The binder covers a largely helical surface of a formate dehydrogenase from Ornithinimicrobiaceae, where leucine, alanine and proline side chains lie among glutamines and charged residues.

The target sequence, which may be a single domain of the enzyme, is: MGEDIARAMAHHPPQRAAEEIATHIRKFWDPRMRSSIVGRVEAGEPMDDLLRAGVQLYRQGEIDRAEVAEPSGG

The starting binder is a nanobody of 121 residues: QWQLVESGGGLVQAGGSLRLSCTASGFTRRPIFMGWYRQTAGNEREWVALILSLGSTIYADSVKGRFTISRDNAKNTVYLQMNSLKPEDTAVYYCTAIIMNSRTDGLTNYWGQGTPVTVSS

A model of the two together, with the target as the first chain:
């Protein structure tokens, strides 16, 4: 699924393709799938460059939301 | 106010190399992407290379294997090493910094002034 989206978006600006992948993961993947793909990226497993960028963008979005939810956590 | 300061362009013979740099300052958040687009006369800007704050890189197929993007987060600086240059790489190269909106997760591009690169045959 993620690799198919990356191929379909190959003719669009790459940051937009990465954003679409990140949105797809957030909206449509279950927690197990999300954890799995994040783990593969963290382990340095080979994957499509746009898919990797999309996962990293998804991760940054989750980090930012967690910081808002815990503003005094510093 | 935010700034993107570019350097490193110029004239080079085919087969040669150039190194571009771009330093971001004045942004309230570290850009999630930094990198370069390029533009030739009569055409839209086209992507060349992007690097995420987390280190992942994306290259256009036409430059893969010849160009290398890297990022120094401590200096908020991105570098593009351009090797094996071809006349078709002739363009104005624009640094871009892309900020993720914390409320909407939307992406906003900020652009440098552009750095001319000419590759003569």
């Amino acid at each position: 699924m993620g690799e198919d989206i990356a191929r379909a978006m190959a003719h669009h600006p790459p940051q937009r393709a990465a954003e679409e992948i990140a949105t797809h993961i957030r909206k449509f993947w279950d927690p197990r799938m999300r954890s799995s793909i994040v783990g593969r990226v963290e382990a340095g497993e080979p994957m499509d460059d746009l898919l990797r960028a999309g996962v990293q963008l998804y991760r940054q979005g989750e980090i930012d939301r967690a910081e808002v939810a815990e503003p005094s956590g510093g | 106010q935010w700034q993107l300061v570019e350097s490193g362009g110029g004239l080079v013979q085919a087969g040669g190399s150039l190194r571009l740099s771009c330093t971001a300052s004045g942004f309230t958040r570290r850009p999630i992407f930094m990198g370069w687009y390029r533009q030739t006369a009569g055409n839209e800007r086209e992507w060349v290379a992007l690097i995420l704050s987390l280190g992942s890189t994306i290259y256009a197929d036409s430059v893969k294997g010849r160009f290398t993007i890297s990022r120094d987060n401590a200096k908020n600086t991105v570098y593009l090493q351009m090797n094996s240059l071809k006349p078709e790489d002739t363009a104005v190269y624009y640094c871009t910094a892309i900020i993720m909106n914390s409320r909407t997760d939307g992406l906003t591009n900020y652009w440098g002034q552009g750095t001319p690169v000419t590759v003569s045959s």

Residues are numbered sequentially along each chain, not by an antibody scheme. Every structure and every verdict on binding here is computed, and none is measured.

The first trial, L107F, alters the binder's CDR3 loop, where Leu107 rests against the target's Gln15, Glu19 and Leu57. Does this variant lose affinity for the target? Yes, predicted affinity falls sharply, and Leu107 stays. No reliable bound structure emerges, so there are no new contacts to inspect. Phenylalanine is hydrophobic too, which suggests that the trouble lies in the size or shape of its ring.

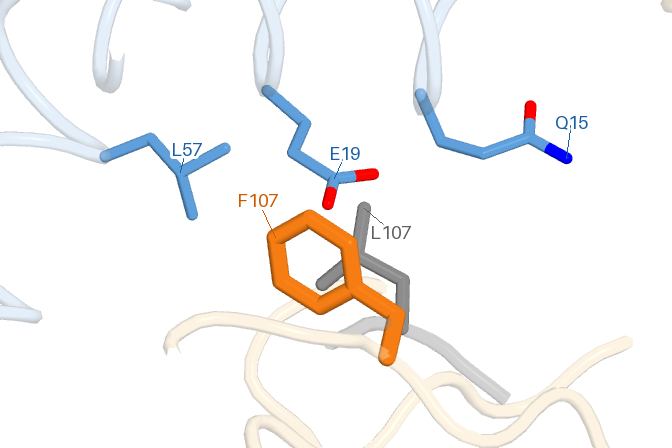
L107F is shown with the old side chain in gray, the new one in orange, and the target's Gln15, Glu19 and Leu57 in blue. Here and below, any dashes link polar atoms that lie close in one sampled model; the text follows the consensus of the predictions, so the two can differ.

In CDR2, the binder's Ile58 touches the target's Pro14, Leu50 and Ala53. How should the I58L variant rank against the starting design? Above it in predicted binding, so it becomes the best design so far. Leu58 keeps the target's Leu50 and Ala53 and trades Pro14 for Asp49. The two side chains differ only in where they branch, so leucine's shape probably fits this stretch of helix better.

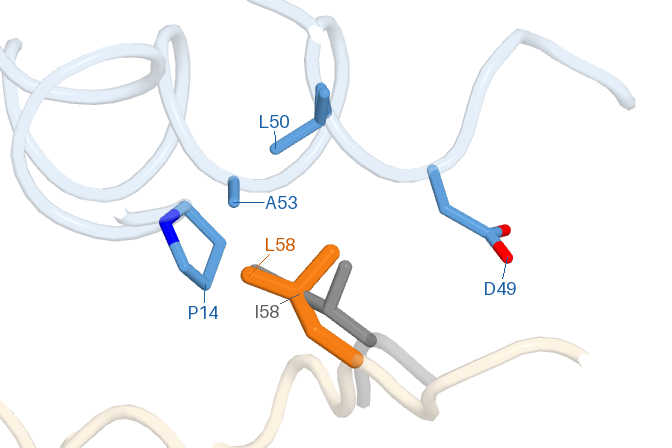
I58L is shown with the target's Pro14, Asp49, Leu50 and Ala53.

L107Y returns to the binder leucine that lies against the target's Gln15, Glu19 and Leu57. Judge this variant: does binding drop? Yes, predicted binding drops, and the mutation is set aside. Tyr107 keeps Glu19 and Leu57 but loses Gln15. Among other shifts, the binder's Met100 leaves the target's Leu57 and Gln60 for Gly61. The larger ring seems to fit only by disturbing its neighbors.

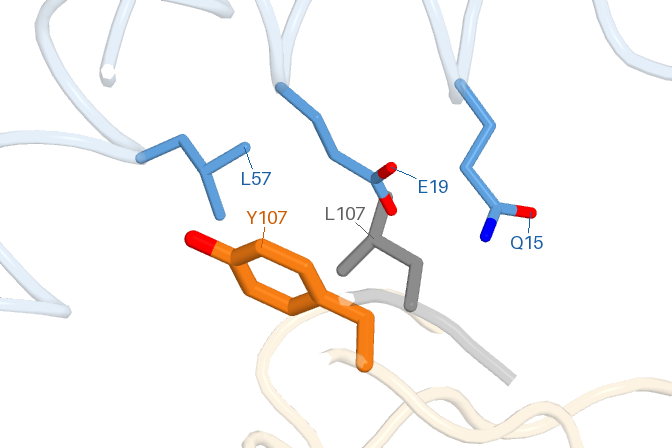
L107Y is shown with the target's Gln15, Glu19 and Leu57.

Next door, the binder's Gly106 only grazes the target's Glu19. True or false: G106R changes binding very little? True, by prediction, and glycine is retained. An arginine near a glutamate might promise a salt bridge, but Arg106 also makes only glancing contact. The backbone of the binder's Leu107 gains a hydrogen bond to Glu19, with no evident benefit.

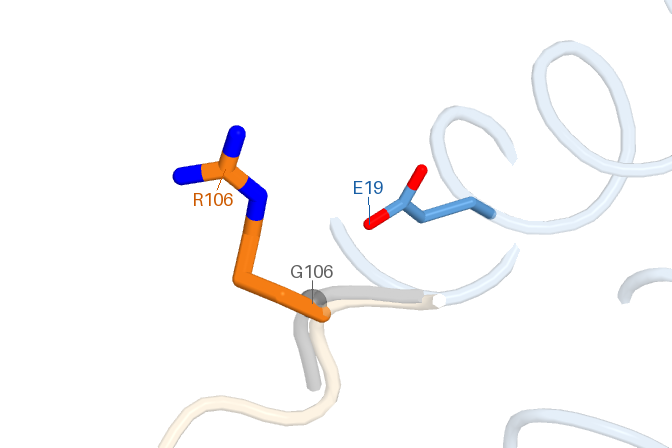
G106R is shown with the target's Glu19.

S56Y replaces a CDR2 serine that sits against the target's Arg52. Would ordering this variant give us a better binder? No, it is predicted to be a far worse one, and Ser56 stays. The complex cannot be modelled with confidence. A plausible reading is that this position lies too close to the target helix to accommodate an aromatic ring.

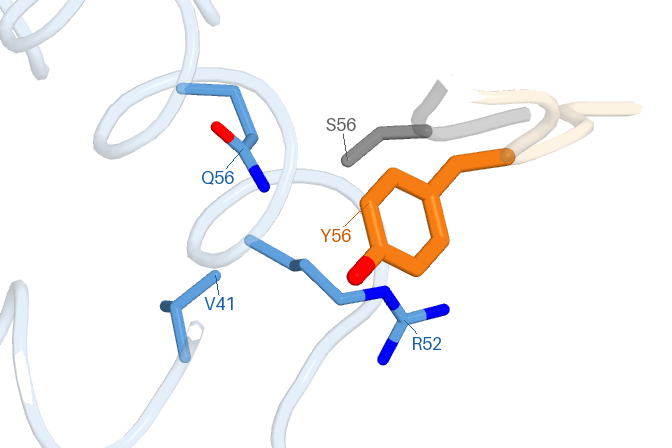
S56Y is shown with the target's Val41, Arg52 and Gln56.

L107K puts a positive charge where the binder's leucine meets the target's Gln15, Glu19 and Leu57. Does this variant lose affinity? Yes, the predicted loss is large, and leucine remains. With no trustworthy placement of the binder, we can only infer that any attraction to Glu19 fails to repay the loss of hydrophobic packing against Leu57. Taken with the aromatic variants, this suggests that both size and chemistry matter here.

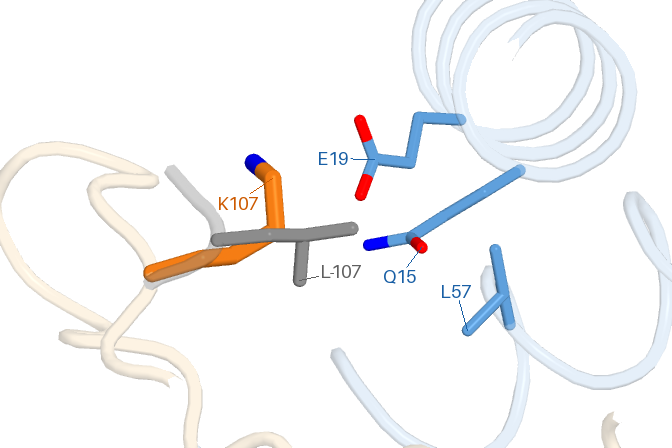
L107K is shown with the target's Gln15, Glu19 and Leu57.

In CDR1, the binder's Phe33 lies against the target's Gln15 and Leu57. Where should F33S rank against the best design so far? Far below it in predicted binding, so Phe33 is kept. The variant yields no dependable complex. A small polar serine probably cannot span the surface that the ring covers, leaving a gap in the packing.

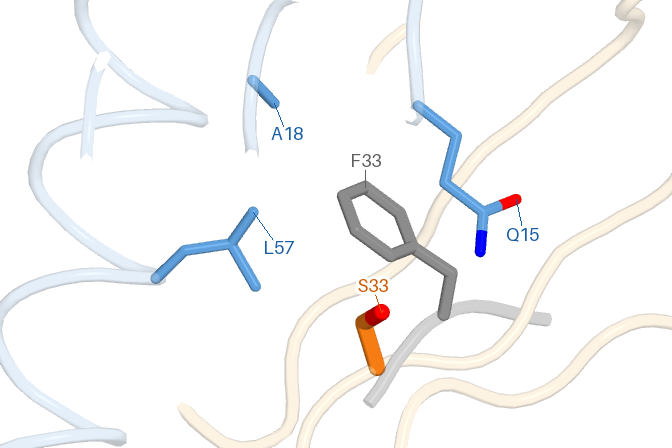
F33S is shown with the target's Gln15, Ala18 and Leu57.

The binder's Asn109, in CDR3, just brushes the target's Gln15. Consider N109V: does binding drop? Yes, it is computed to drop, and asparagine stays. Val109 is similarly marginal to Gln15, while the binder's Met100 loses touch with the target's Leu57. The local contacts do not explain the result, though valine may subtly reshape the loop.

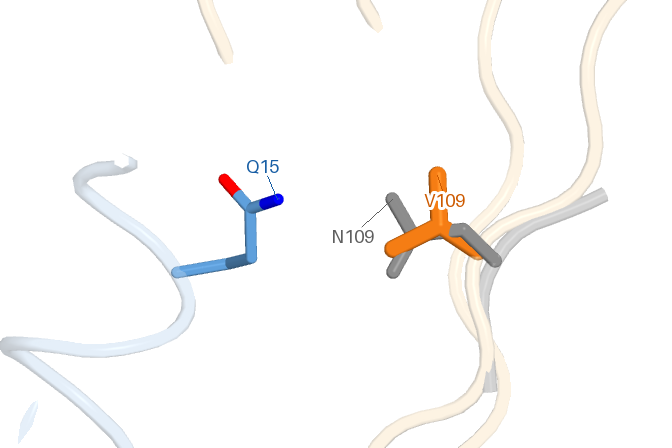
N109V is shown with the target's Gln15.

The binder's Met100, also in CDR3, leans on the target's Leu57 and Gln60. Is it true that M100L makes little difference? No, predicted binding improves, and M100L joins I58L in the best design so far. Leu100 keeps both partners. Elsewhere, the binder's Ser102 gains contact with the target's Asp64, and the binder's Leu50 loses the target's Pro14. Leucine is less flexible than methionine and may cover the same patch while giving up less freedom.

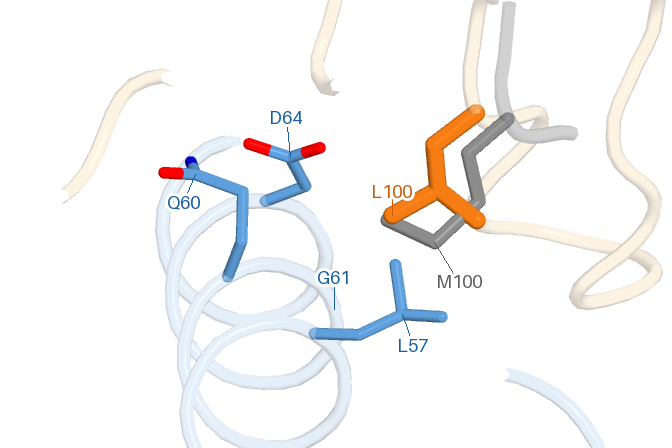
M100L is shown with the target's Leu57, Gln60, Gly61 and Asp64.

D105L replaces a CDR3 aspartate that forms salt bridges with the target's Arg26 and Arg65. Would ordering it give us a better binder than we have now? Yes, a better one is predicted, and the mutation is carried forward. Leu105 nestles against Arg26, Gly61 and Arg65. The binder's Leu50 regains the target's Pro14, while its Ser102 loses a backbone hydrogen bond to Arg65. Exposed salt bridges often earn little once the cost of shedding water is paid, and leucine may do better against the hydrocarbon stems of the arginines.

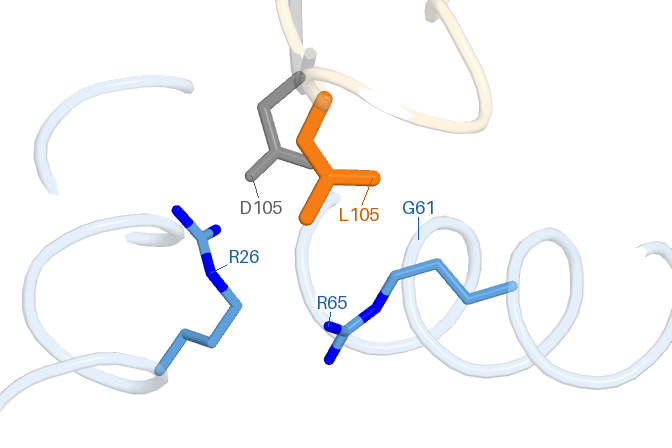
D105L is shown with the target's Arg26, Gly61 and Arg65.

G106R now comes up beside Leu105, with the binder's Gly106 still at the fringe of the target's Glu19. Does the variant lose affinity in this setting? No, predicted affinity is preserved, but without a gain glycine stays. Arg106 again scarcely reaches Glu19. The backbones of the binder's Ser102 and Arg103 gain hydrogen bonds to the target's Arg26, while Leu105 loses the target's Gly61 and Arg65. These and other shifts may cancel out.

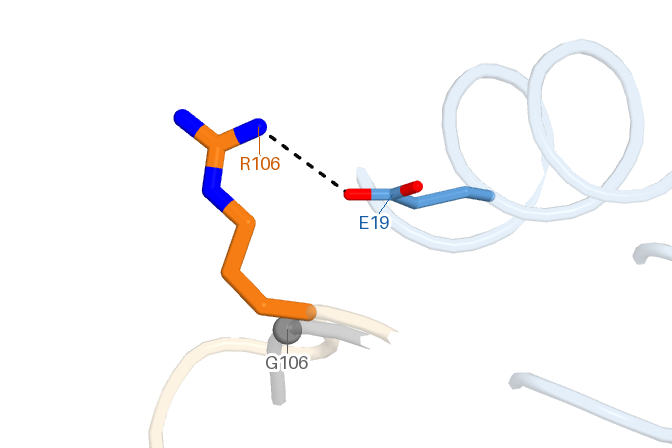
G106R is shown beside the target's Glu19.

In the best design so far, Ser56 touches the target's Arg52 and Ala53 and hydrogen bonds to its Gln56 through both backbone and side chain. How should S56T rank? Level in predicted binding, so serine remains. Thr56 keeps the packing and the side-chain bond, although the backbone bonds from binder positions 54 and 56 to Gln56 disappear, as does the contact of the binder's Phe33 with the target's Leu57. Threonine is probably tolerated because, unlike tyrosine, it offers a hydroxyl on a small frame.

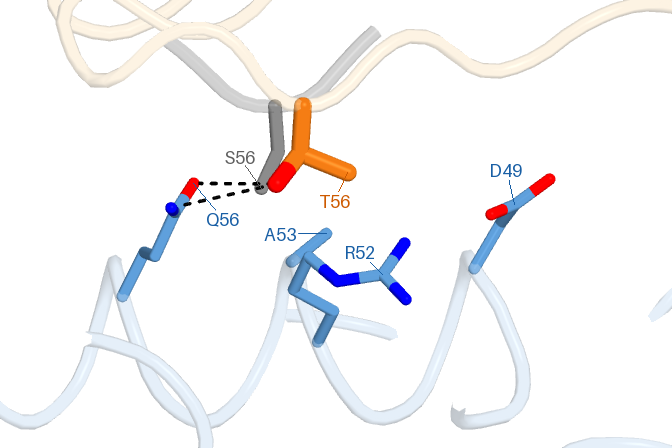
S56T is shown with the target's Asp49, Arg52, Ala53 and Gln56.

L58I restores isoleucine where the binder's Leu58 meets the target's Asp49, Leu50 and Ala53. With CDR3 now altered, does binding drop? Yes, it drops in the prediction, and Leu58 is retained. Ile58 again touches the target's Pro14 in place of Asp49. Seeing the same preference in both directions strengthens the inference that branching matters here.

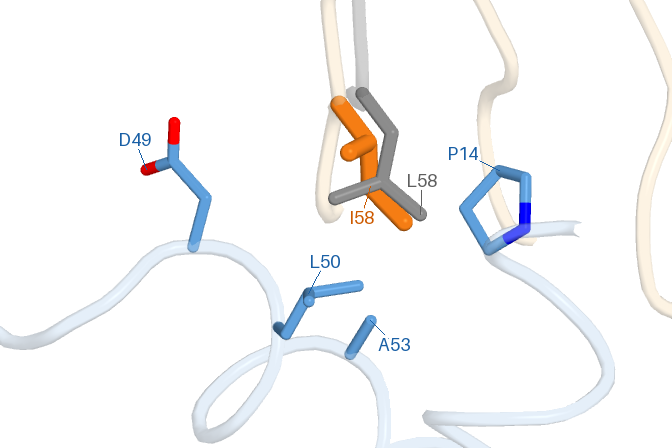
L58I is shown with the target's Pro14, Asp49, Leu50 and Ala53.

The binder's Ile32, in CDR1, contacts the target's Leu57 and Gln60. True or false: I32A leaves binding much as it is? False, predicted binding improves, and this becomes the best design so far. Ala32 hardly reaches Leu57, but the binder's Ser53 now hydrogen bonds to Gln60 and its Leu54 settles against that same residue. The binder's Ser102 gains a backbone hydrogen bond to the target's Arg26, while its Leu50 and Leu105 shed some contacts. Trimming the side chain may give CDR2 room to engage Gln60.

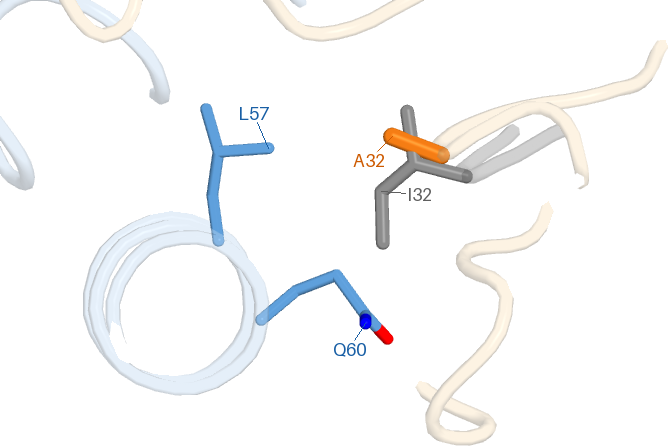
I32A is shown with the target's Leu57 and Gln60.

L58N puts an amide where the binder's leucine lies against the target's Asp49, Leu50 and Ala53. Would ordering this one give us a better binder? No, it is expected to be far worse, and Leu58 stays. No convincing bound arrangement is found. Asparagine resembles leucine in outline, so its polarity is the likely problem, since the side chains of the target's Leu50 and Ala53 offer it no hydrogen bonds.

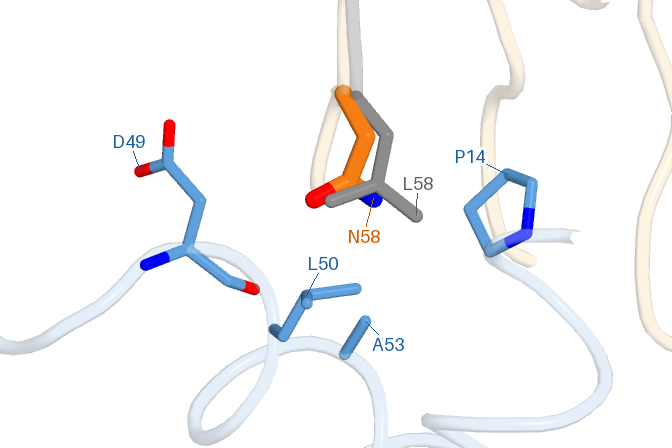
L58N is drawn on the earlier design's structure with the target's Pro14, Asp49, Leu50 and Ala53.

In CDR3, the binder's Ser102 touches the target's Gly61, Asp64 and Arg65 and makes a backbone hydrogen bond to Arg26. Does S102Q cost affinity? No, modelled affinity is preserved, though the mutation is not adopted. Gln102 keeps the bond and exchanges Gly61 for the target's Val68. A backbone bond needs no particular side chain, which may explain the tolerance.

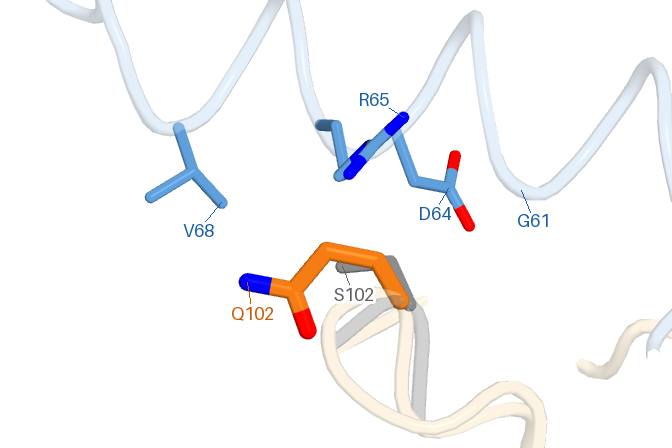
S102Q is shown with the target's Gly61, Asp64, Arg65 and Val68.

In CDR2, the binder's Ser53 hydrogen bonds to the target's Gln60. How should S53Q rank against the best design so far? Level with it in predicted binding, and serine is kept. Gln53 rests against Gln60 without the hydrogen bond, so either that bond is worth little or the new packing makes up for it.

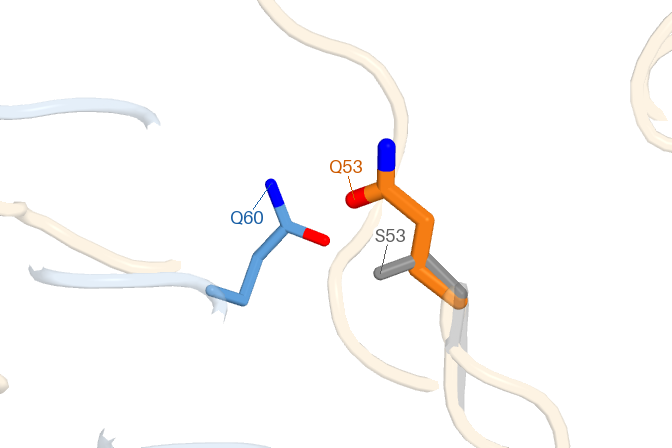
S53Q is shown with the target's Gln60.

S102A removes the hydroxyl from the binder serine that lies by the target's Gly61, Asp64 and Arg65 and bonds through its backbone to Arg26. Judge this variant: does binding drop? No, predicted binding holds steady, and the design is left unchanged. Ala102 keeps these contacts except Gly61, and the binder's Asn109 gains a hydrogen bond to the target's Gln15. With both glutamine and alanine accepted, the hydroxyl appears dispensable.

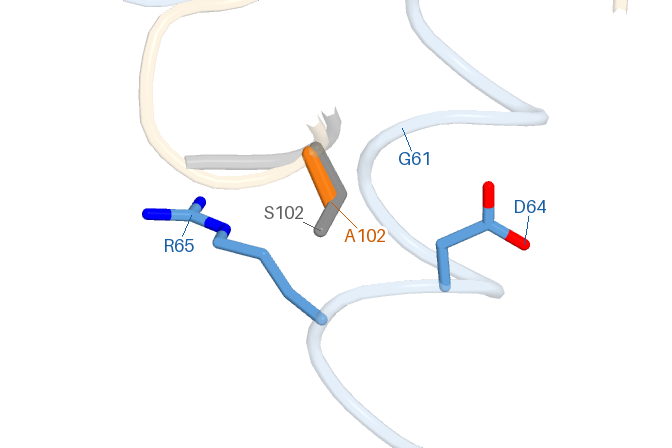
S102A is shown with the target's Gly61, Asp64 and Arg65.

The best design of the series carries I32A, I58L, M100L and D105L. It ranks far above the start in predicted binding, and its interface is modelled with confidence.

Its sequence is: QWQLVESGGGLVQAGGSLRLSCTASGFTRRPAFMGWYRQTAGNEREWVALILSLGSTLYADSVKGRFTISRDNAKNTVYLQMNSLKPEDTAVYYCTAIILNSRTLGLTNYWGQGTPVTVSS

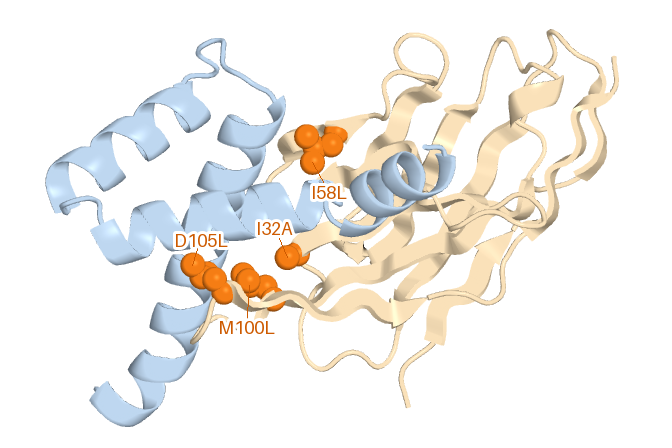
The whole final complex is shown with the target in pale blue, the binder in pale orange, and the side chains that differ from the start as orange spheres.

What, then, does this target want from a binder? The predictions favor well-fitted hydrophobic cover around the target's Gln15 and Leu57, supplied by the binder's Phe33, Leu100 and Leu107. They favor leucine at binder position 58, against the target's Asp49, Leu50 and Ala53, and leucine over aspartate at 105, which in the final design lies against the target's Ala22 and Arg26. Small residues are favored at two binder positions: alanine at 32, and serine or threonine at 56 to hydrogen bond with the target's Gln56. Binder positions 53, 102 and 106 accept the alternatives tried, without gain. The binder's Arg29, Tyr37 and Trp47 also meet the target, at Asp64, Gln15 and Pro14 respectively, but no trial tests them.

In the binder, the predictions argue against aromatic rings or lysine at 107, tyrosine at 56, serine at 33, isoleucine and especially asparagine at 58, and valine at 109. Where the two are compared, they favor a nonpolar side chain of suitable shape over one that merely offers a matching charge.